How can a nanobody grip a surface made largely of loops, where acidic and basic side chains mingle with small hydrophobic ones and glycines leave the backbone exposed? That is the problem posed by this site on a tetracycline repressor-like C-terminal domain-containing protein from Gammaproteobacteria. Every structure here, and every conclusion about binding, comes from computation rather than measurement.

The target sequence is: MRFWKIGPVIAYDSNLPVVTNFRHSVTVLVEIFNGPYGRLLQHLLGAAQSDPELGEAFAKRWIEPRRQMGREAIVEAVKKGELDPELDPELSMDLIYGVVYYRLTVSFSAMDDGFIEAIVDRDLGGYLVGRSV

The starting nanobody is: QVQLVESGGGLVQAGGSLRLSCAASGFTSSIYKMWWYRQAPGKEREWVAAIRYNSPKTWYADSVKGRFTISRDNAKNTVYLQMNSLKPEDTAVYYCNVGVRISSYYVYHYWGQGTQVTVSA

Predicted structure:
Amino acid sequence: MRFWKIGPVIAYDSNLPVVTNFRHSVTVLVEIFNGPYGRLLQHLLGAAQSDPELGEAFAKRWIEPRRQMGREAIVEAVKKGELDPELDPELSMDLIYGVVYYRLTVSFSAMDDGFIEAIVDRDLGGYLVGRSV
Amino acid sequence: QVQLVESGGGLVQAGGSLRLSCAASGFTSSIYKMWWYRQAPGKEREWVAAIRYNSPKTWYADSVKGRFTISRDNAKNTVYLQMNSLKPEDTAVYYCNVGVRISSYYVYHYWGQGTQVTVSA
């Protein structure tokens, strides 16, 4: 089985607030790791540390498509006036998703909806322009 | 009481210029940033330009780079938008926005009432 087909990238809905889209995206990723293929993906992450071809495949087939979707969502939110243009899209995705992978692969800590909301809000909150009122 | 007053809108022919002003008054907290937004009929509001209140940093939407210049006069708490080489696509209500940073995670935004810019072919 090609591992990147286990969890396809979920399209963002441009009709929803950017915060809502990111919370959903993180929730879907967490659900994939909690689902029937989660242990396989954790083993692949571990193997990627010592297998450069697997590491490259994971980066290109799993990570980059998800980053590209998030990048496009941020660019659109800036264009619509939802987000401050000063926000760095690459750093935001590192901060939001980096904590997810840290909890899944290093600390083995639970991720509930409250935690997911907190990390997205902490990263994006200072850059929201308040358009949804 | 906080007030934002936009001015300088009007009707102009394509290729012409306008200068918008936004005078901010009644602020007791330090202004963080000022923005210009615009909204054309039937379209969503879009960002145009931004400027830091206490530094020379500016940002522009791709659609206006090279044609529009944002500037400020802090002594008057006023931000300006110089709009050159205007196109019919620039027709919109232009809104001033002033942000005050409440915390590391929250900026409160004040919005002006808007000023109409109409660019005829």

Residues are numbered sequentially along each chain, without an antibody numbering scheme. The site includes a target stretch from Val78 to Glu86 and another from Arg122 to Val133. Each candidate is made from the best design so far, called the parent, and compared with it.

Is a candidate with tryptophan in place of the binder's His109, in CDR3, an improvement over the parent? No, it is predicted to be a large step backward. In the parent, the histidine hydrogen-bonds to the backbone of target Leu128 and rests against Val129. With tryptophan, no reliable binding arrangement emerges. The larger ring may be unable to fit while keeping a polar atom aimed at that backbone.

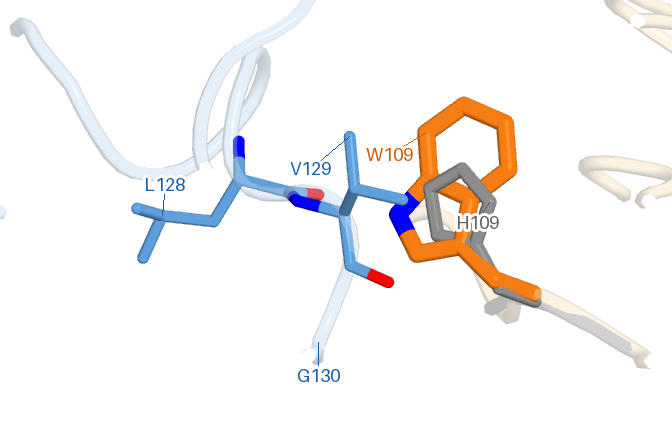
Tryptophan in place of His109 is overlaid on the parent's pose near Leu128, Val129 and Gly130, with the old side chain gray, the new one orange and the target's residues blue. In every panel, a dashed line is a polar contact in that particular model; a bond that most other predictions lack is treated as absent in the text.

A candidate with phenylalanine in place of the binder's Tyr32, in CDR1, binds about as well as the parent: true or false? False; it is predicted to bind worse. The tyrosine hydrogen-bonds to target Glu86, whereas phenylalanine, lacking the hydroxyl, only grazes Asp84 and Glu86. A purely nonpolar ring is probably a poor neighbor for these carboxylates.

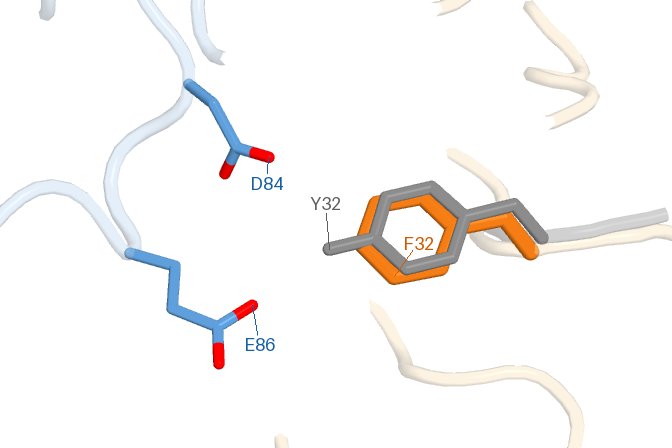
Phenylalanine in place of Tyr32 is shown with target Asp84 and Glu86.

Should we expect glutamate in place of the binder's Tyr32, together with asparagine in place of Arg52 in CDR2, to leave binding intact or change it? Leave it intact, by this prediction, so the parent stays. The hydrogen bond from position 32 to target Glu86 gives way to a meeting of negative charges, and the salt bridge from position 52 to Glu86 dwindles to a faint contact. Meanwhile, binder Tyr37 and Arg101 gain hydrogen bonds to the backbones of target Gly81 and Gly126, respectively. These may offset the losses, and neither original bond to Glu86 appears indispensable.

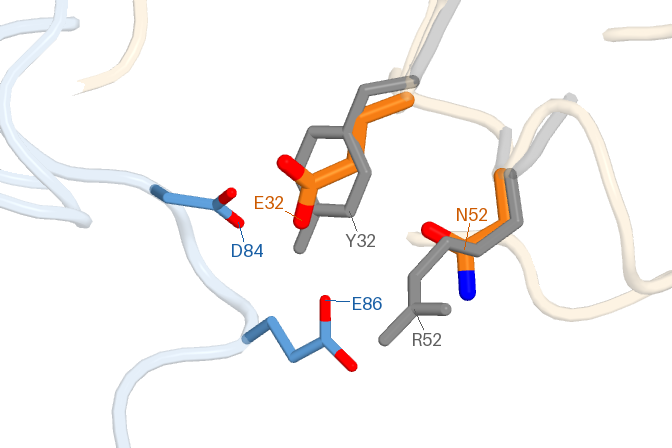
Glutamate in place of Tyr32 and asparagine in place of Arg52 are shown with target Asp84 and Glu86.

Does a candidate with threonine in place of Tyr106 and glutamate in place of Tyr108, both in the binder's CDR3, improve on the parent? No, predicted binding is far worse. In the parent, Tyr106 only brushes target Gly125 and Gly126, and Tyr108 has no lasting contact, yet the candidate cannot be placed on the target with confidence. The contacts do not explain this. One or both rings may support the loop's shape, but the edits cannot be judged separately.

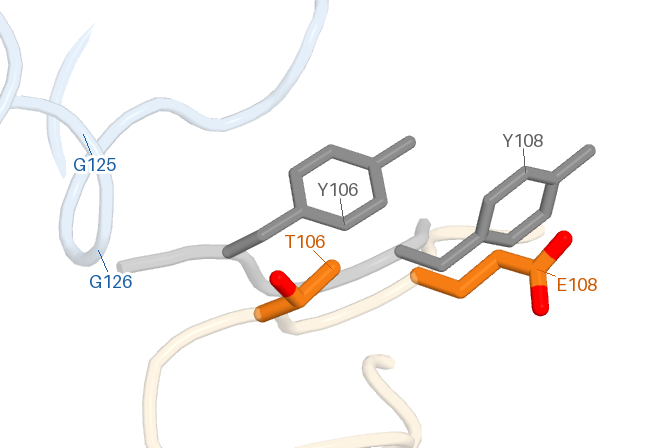
Threonine in place of Tyr106 and glutamate in place of Tyr108 are overlaid on the parent's pose, with target Gly125 and Gly126.

True or false: leucine in place of the binder's Asn97, at the base of CDR3, gives about the same binding as the parent? False; the modelled binding is worse. Asparagine makes only slight contact with target Val129, and with leucine the position of the binder becomes uncertain. Although a hydrophobic side chain might seem a natural partner for valine, the small polar amide may better suit the foot of this loop.

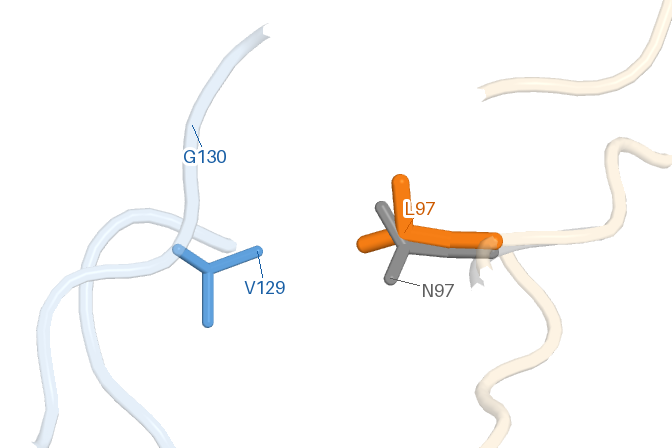
Leucine in place of Asn97 is shown with target Val129 and Gly130.

Will proline in place of the binder's Ser104, in CDR3, preserve binding or change it? Change it for the better, according to the prediction, and this candidate becomes the parent. Serine and proline alike hardly reach target Gly126, but framework Trp111 of the binder now packs against target Gly130. Because proline restricts backbone rotation, the benefit plausibly comes from holding CDR3 in a useful shape.

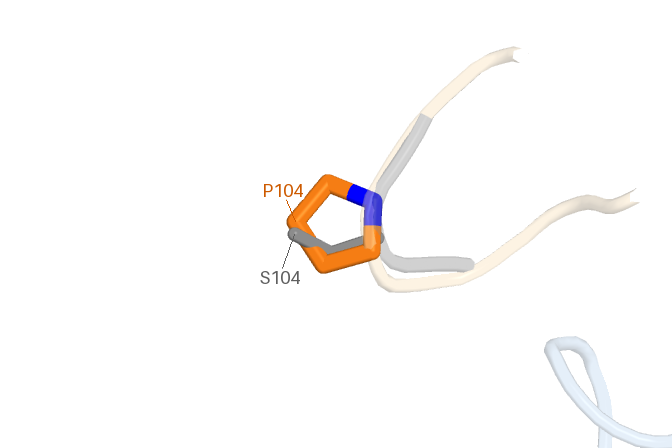
Proline in place of Ser104 is shown, with no target residue near enough to be drawn.

Is a candidate with valine in place of the binder's Asn97 and phenylalanine in place of its Tyr106 an improvement? No, it is a predicted step backward. Position 97 loses its light contact with target Val129, while position 106 still skims Gly125 and Gly126. Binder His109 moves its hydrogen bond from the backbone of target Leu128 to that of Gly130, and Trp111 no longer packs on Gly130. Binder Arg45 also comes near the similarly charged target Arg131. These shifts suggest a less favorable seating, though neither edit can be singled out.

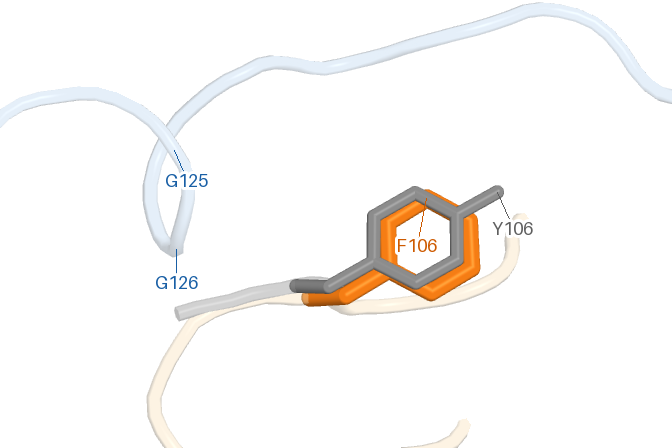
Phenylalanine in place of Tyr106 is shown with target Gly125 and Gly126.

A candidate with aspartate in place of the binder's Tyr32 and glutamate in place of its Tyr106 binds about as well as the parent: true or false? False; it is predicted to bind better, and both edits join Pro104 in the new parent. Asp32 gives up the hydrogen bond to target Glu86 and lies near the like charge of Asp84, while Glu106 touches Gly125 and Gly126 as lightly as tyrosine does. These contacts do not explain the gain. However, binder Trp35 now also packs against target Pro85 and Val129, so the pair of edits may let it settle more fully onto that nonpolar patch. Neither edit can take the credit alone.

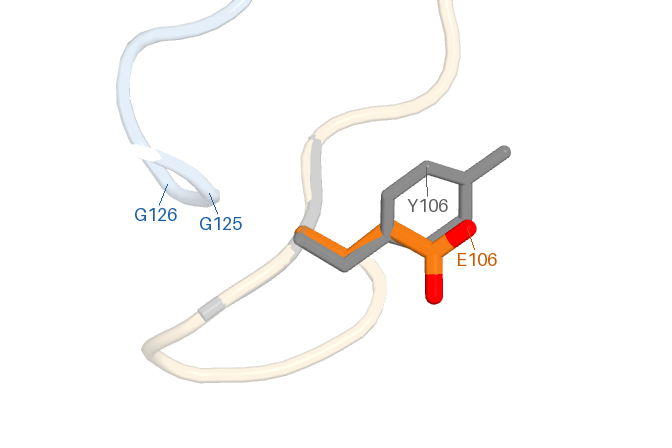
Glutamate in place of Tyr106 is shown with target Gly125 and Gly126.

Should we expect proline in place of the binder's His109 to leave binding intact or change it? Change it, with a large predicted loss. In the current parent, His109 bonds to the backbone of target Leu128, packs against Val129 and uses its own backbone to hydrogen-bond to Ser132. The proline candidate finds no dependable placement. Proline has neither a polar side chain nor a backbone NH, so it probably cannot maintain this network.

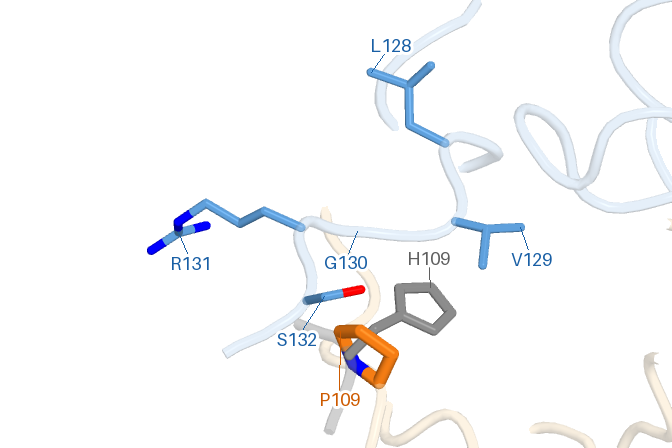
Proline in place of His109 is shown with the target segment from Leu128 to Ser132.

Is phenylalanine in place of the binder's His109 an improvement over the parent? No, it is computed to bind far worse. Where histidine engages target Leu128, Val129 and Ser132, phenylalanine yields no trustworthy model of the complex. It keeps a flat ring but has no nitrogen to bond with the Leu128 backbone, suggesting that an aromatic surface alone is not enough.

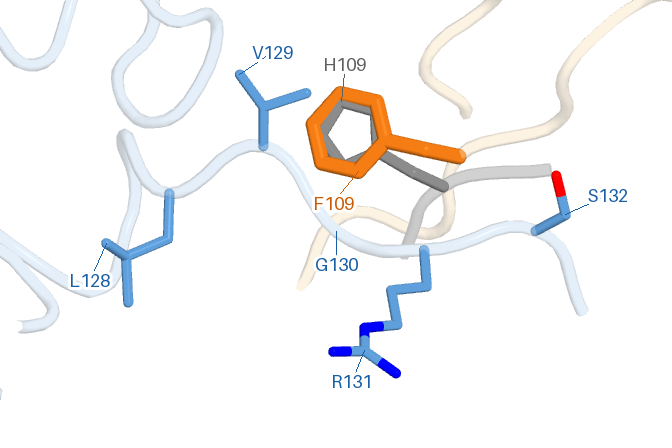
Phenylalanine in place of His109 is shown with the target segment from Leu128 to Ser132.

True or false: arginine in place of the binder's Lys33, in CDR1, and histidine in place of its Arg52 give about the same binding as the parent? False; predicted binding is much worse. Arg33 keeps the salt bridges to target Asp84 and Glu86 but loses lysine's packing against them, and His52 scarcely reaches Glu86. Binder Lys57 gains a salt bridge to Glu86 and Val107 packs on target Gly126, evidently without making up the difference. Since an earlier candidate tolerates losing Arg52, the fit at position 33 may matter, though histidine could carry its own cost.

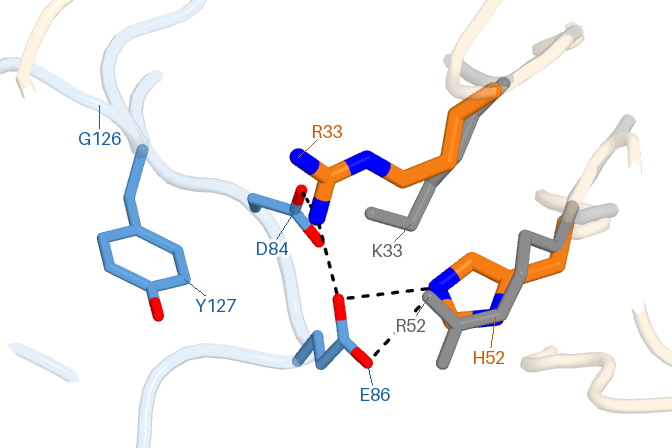
Arginine in place of Lys33 and histidine in place of Arg52 are shown with target Asp84, Glu86, Gly126 and Tyr127.

Will lysine in place of the binder's Asn97, with threonine in place of Tyr105 in CDR3, preserve binding or change it? Change it, and much for the worse in the prediction. In the parent, Asn97 grazes target Val129, while Tyr105 packs against and hydrogen-bonds to Arg122 and pairs its backbone with that of Gly126. The candidate has no well-defined position on the target. Threonine is probably too short to replace the ring against Arg122, and lysine may bring unwelcome charge near Val129; either could be responsible.

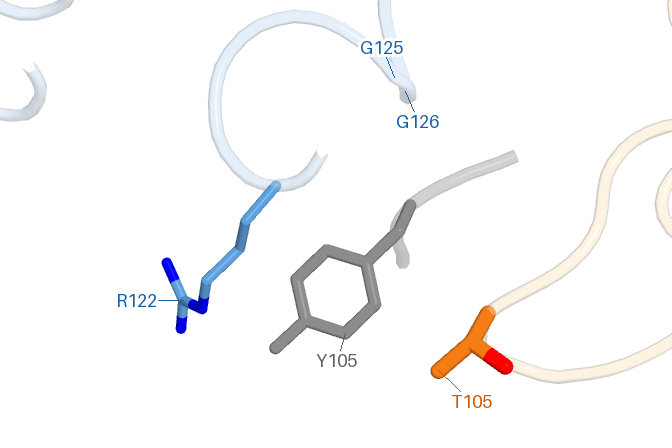
Threonine in place of Tyr105 is overlaid on the parent's pose, with target Arg122, Gly125 and Gly126.

Does isoleucine in place of the binder's Val107, in CDR3, improve on the parent? No, the prediction is a step backward. Valine lightly touches target Gly125, Gly126 and Leu128, whereas isoleucine packs against Gly126. The firmer contact does not account for the decline, although the extra carbon might crowd a loop that lies close to the target's backbone.

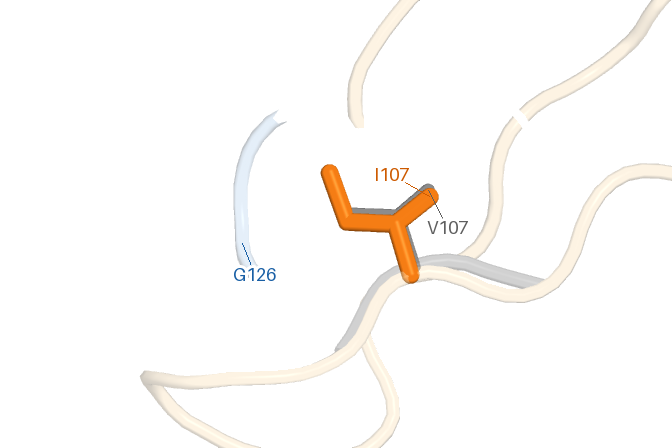
Isoleucine in place of Val107 is shown with target Gly126.

A candidate with tyrosine in place of the binder's Lys33 and asparagine in place of its Arg52 binds about as well as the parent: true or false? False; it is expected to bind far worse. The salt bridges to target Asp84 and Glu86 disappear, and the nanobody adopts a different pose, with Tyr33 against target Glu31 and Asn34, and Asn52 just reaching Glu31. Asparagine at 52 is tolerated in an earlier candidate that keeps Lys33, which points to the lysine as an anchor, though the backgrounds differ.

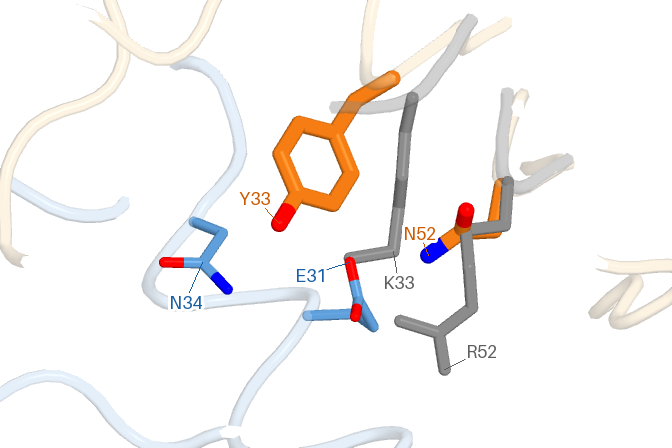
Tyrosine in place of Lys33 and asparagine in place of Arg52 are shown with target Glu31 and Asn34, with the parent overlaid on the candidate's pose.

Should we expect histidine in place of the binder's Arg52 and leucine in place of its His109 to leave binding intact or change it? Change it, with a steep predicted decline. His52 has no stable contact to replace the salt bridge to target Glu86. Leu109 still packs against Val129, but the hydrogen bonds to Leu128 and Ser132 are gone. Binder Trp35 also loses its packing on target Asp84, Pro85 and Val129, while binder Glu46 and Tyr105 gain packing on target Lys79 and Gly125, respectively. The result fits a need for histidine at 109, without isolating that edit.

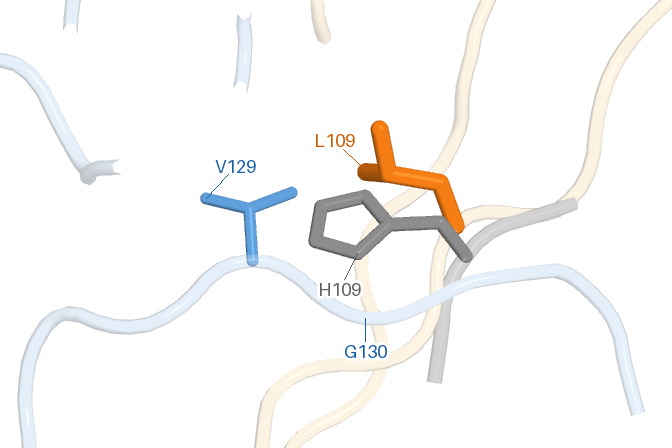
Leucine in place of His109 is shown with target Val129 and Gly130, with the parent overlaid on the candidate's pose.

Is isoleucine in place of the binder's Arg101, in CDR3, an improvement over the parent? No, it is predicted to be a large step backward. Arginine makes only glancing contact with target Gly126, yet with isoleucine no convincing complex emerges. So slight a contact cannot explain the loss; the long, charged side chain may help organize the loop or attract the target's acidic residues.

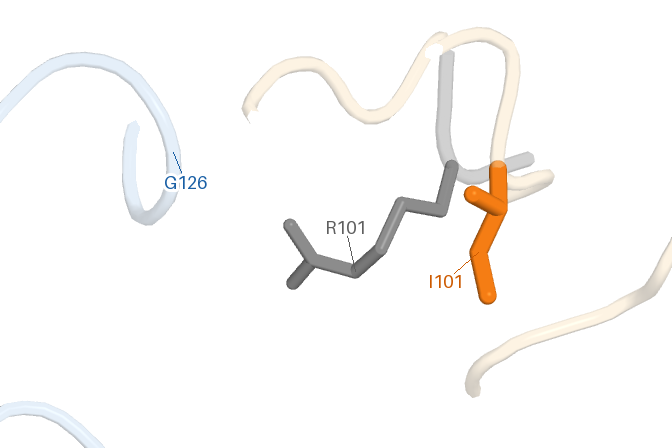
Isoleucine in place of Arg101 is shown with target Gly126.

The best design overall carries aspartate in place of Tyr32, proline in place of Ser104 and glutamate in place of Tyr106. It is predicted to bind far better than the starting nanobody, and its modelled interface is of moderate confidence.

Its sequence is: QVQLVESGGGLVQAGGSLRLSCAASGFTSSIDKMWWYRQAPGKEREWVAAIRYNSPKTWYADSVKGRFTISRDNAKNTVYLQMNSLKPEDTAVYYCNVGVRISPYEVYHYWGQGTQVTVSA

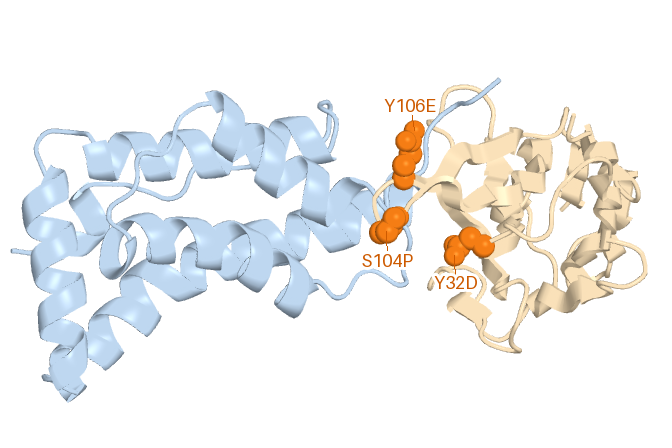
The whole final complex is shown with the target pale blue, the binder pale orange and the side chains that differ from the start as orange spheres.

For this target, the predictions favor a binder with histidine at 109, able both to bond to the target's Leu128 backbone and to pack against Val129. They also favor lysine at 33, facing the target's acidic Asp84 and Glu86, with the binder's Arg52 as a more negotiable partner for Glu86. Binder Tyr105 supplies a ring and a hydrogen bond for target Arg122. The binder's aromatic Trp35, Tyr37, Trp47 and Trp59 cover target Val78, Gly81, Pro85 and Val129, although no candidate tests them. At the edges of the final model, binder Glu44 pairs with target Lys80, Tyr108 packs against Val133, and Trp111 bonds to the Gly130 backbone.

Among positions with little direct contact, the predictions favor proline at 104, the combination of Asp32 and Glu106, and keeping Asn97, Arg101 and Val107. They disfavor replacing His109, changing Lys33 and Arg52 together, removing the rings at 106 and 108 together, placing a nonpolar ring at 32, and adding hydrophobic bulk at 97 or 107.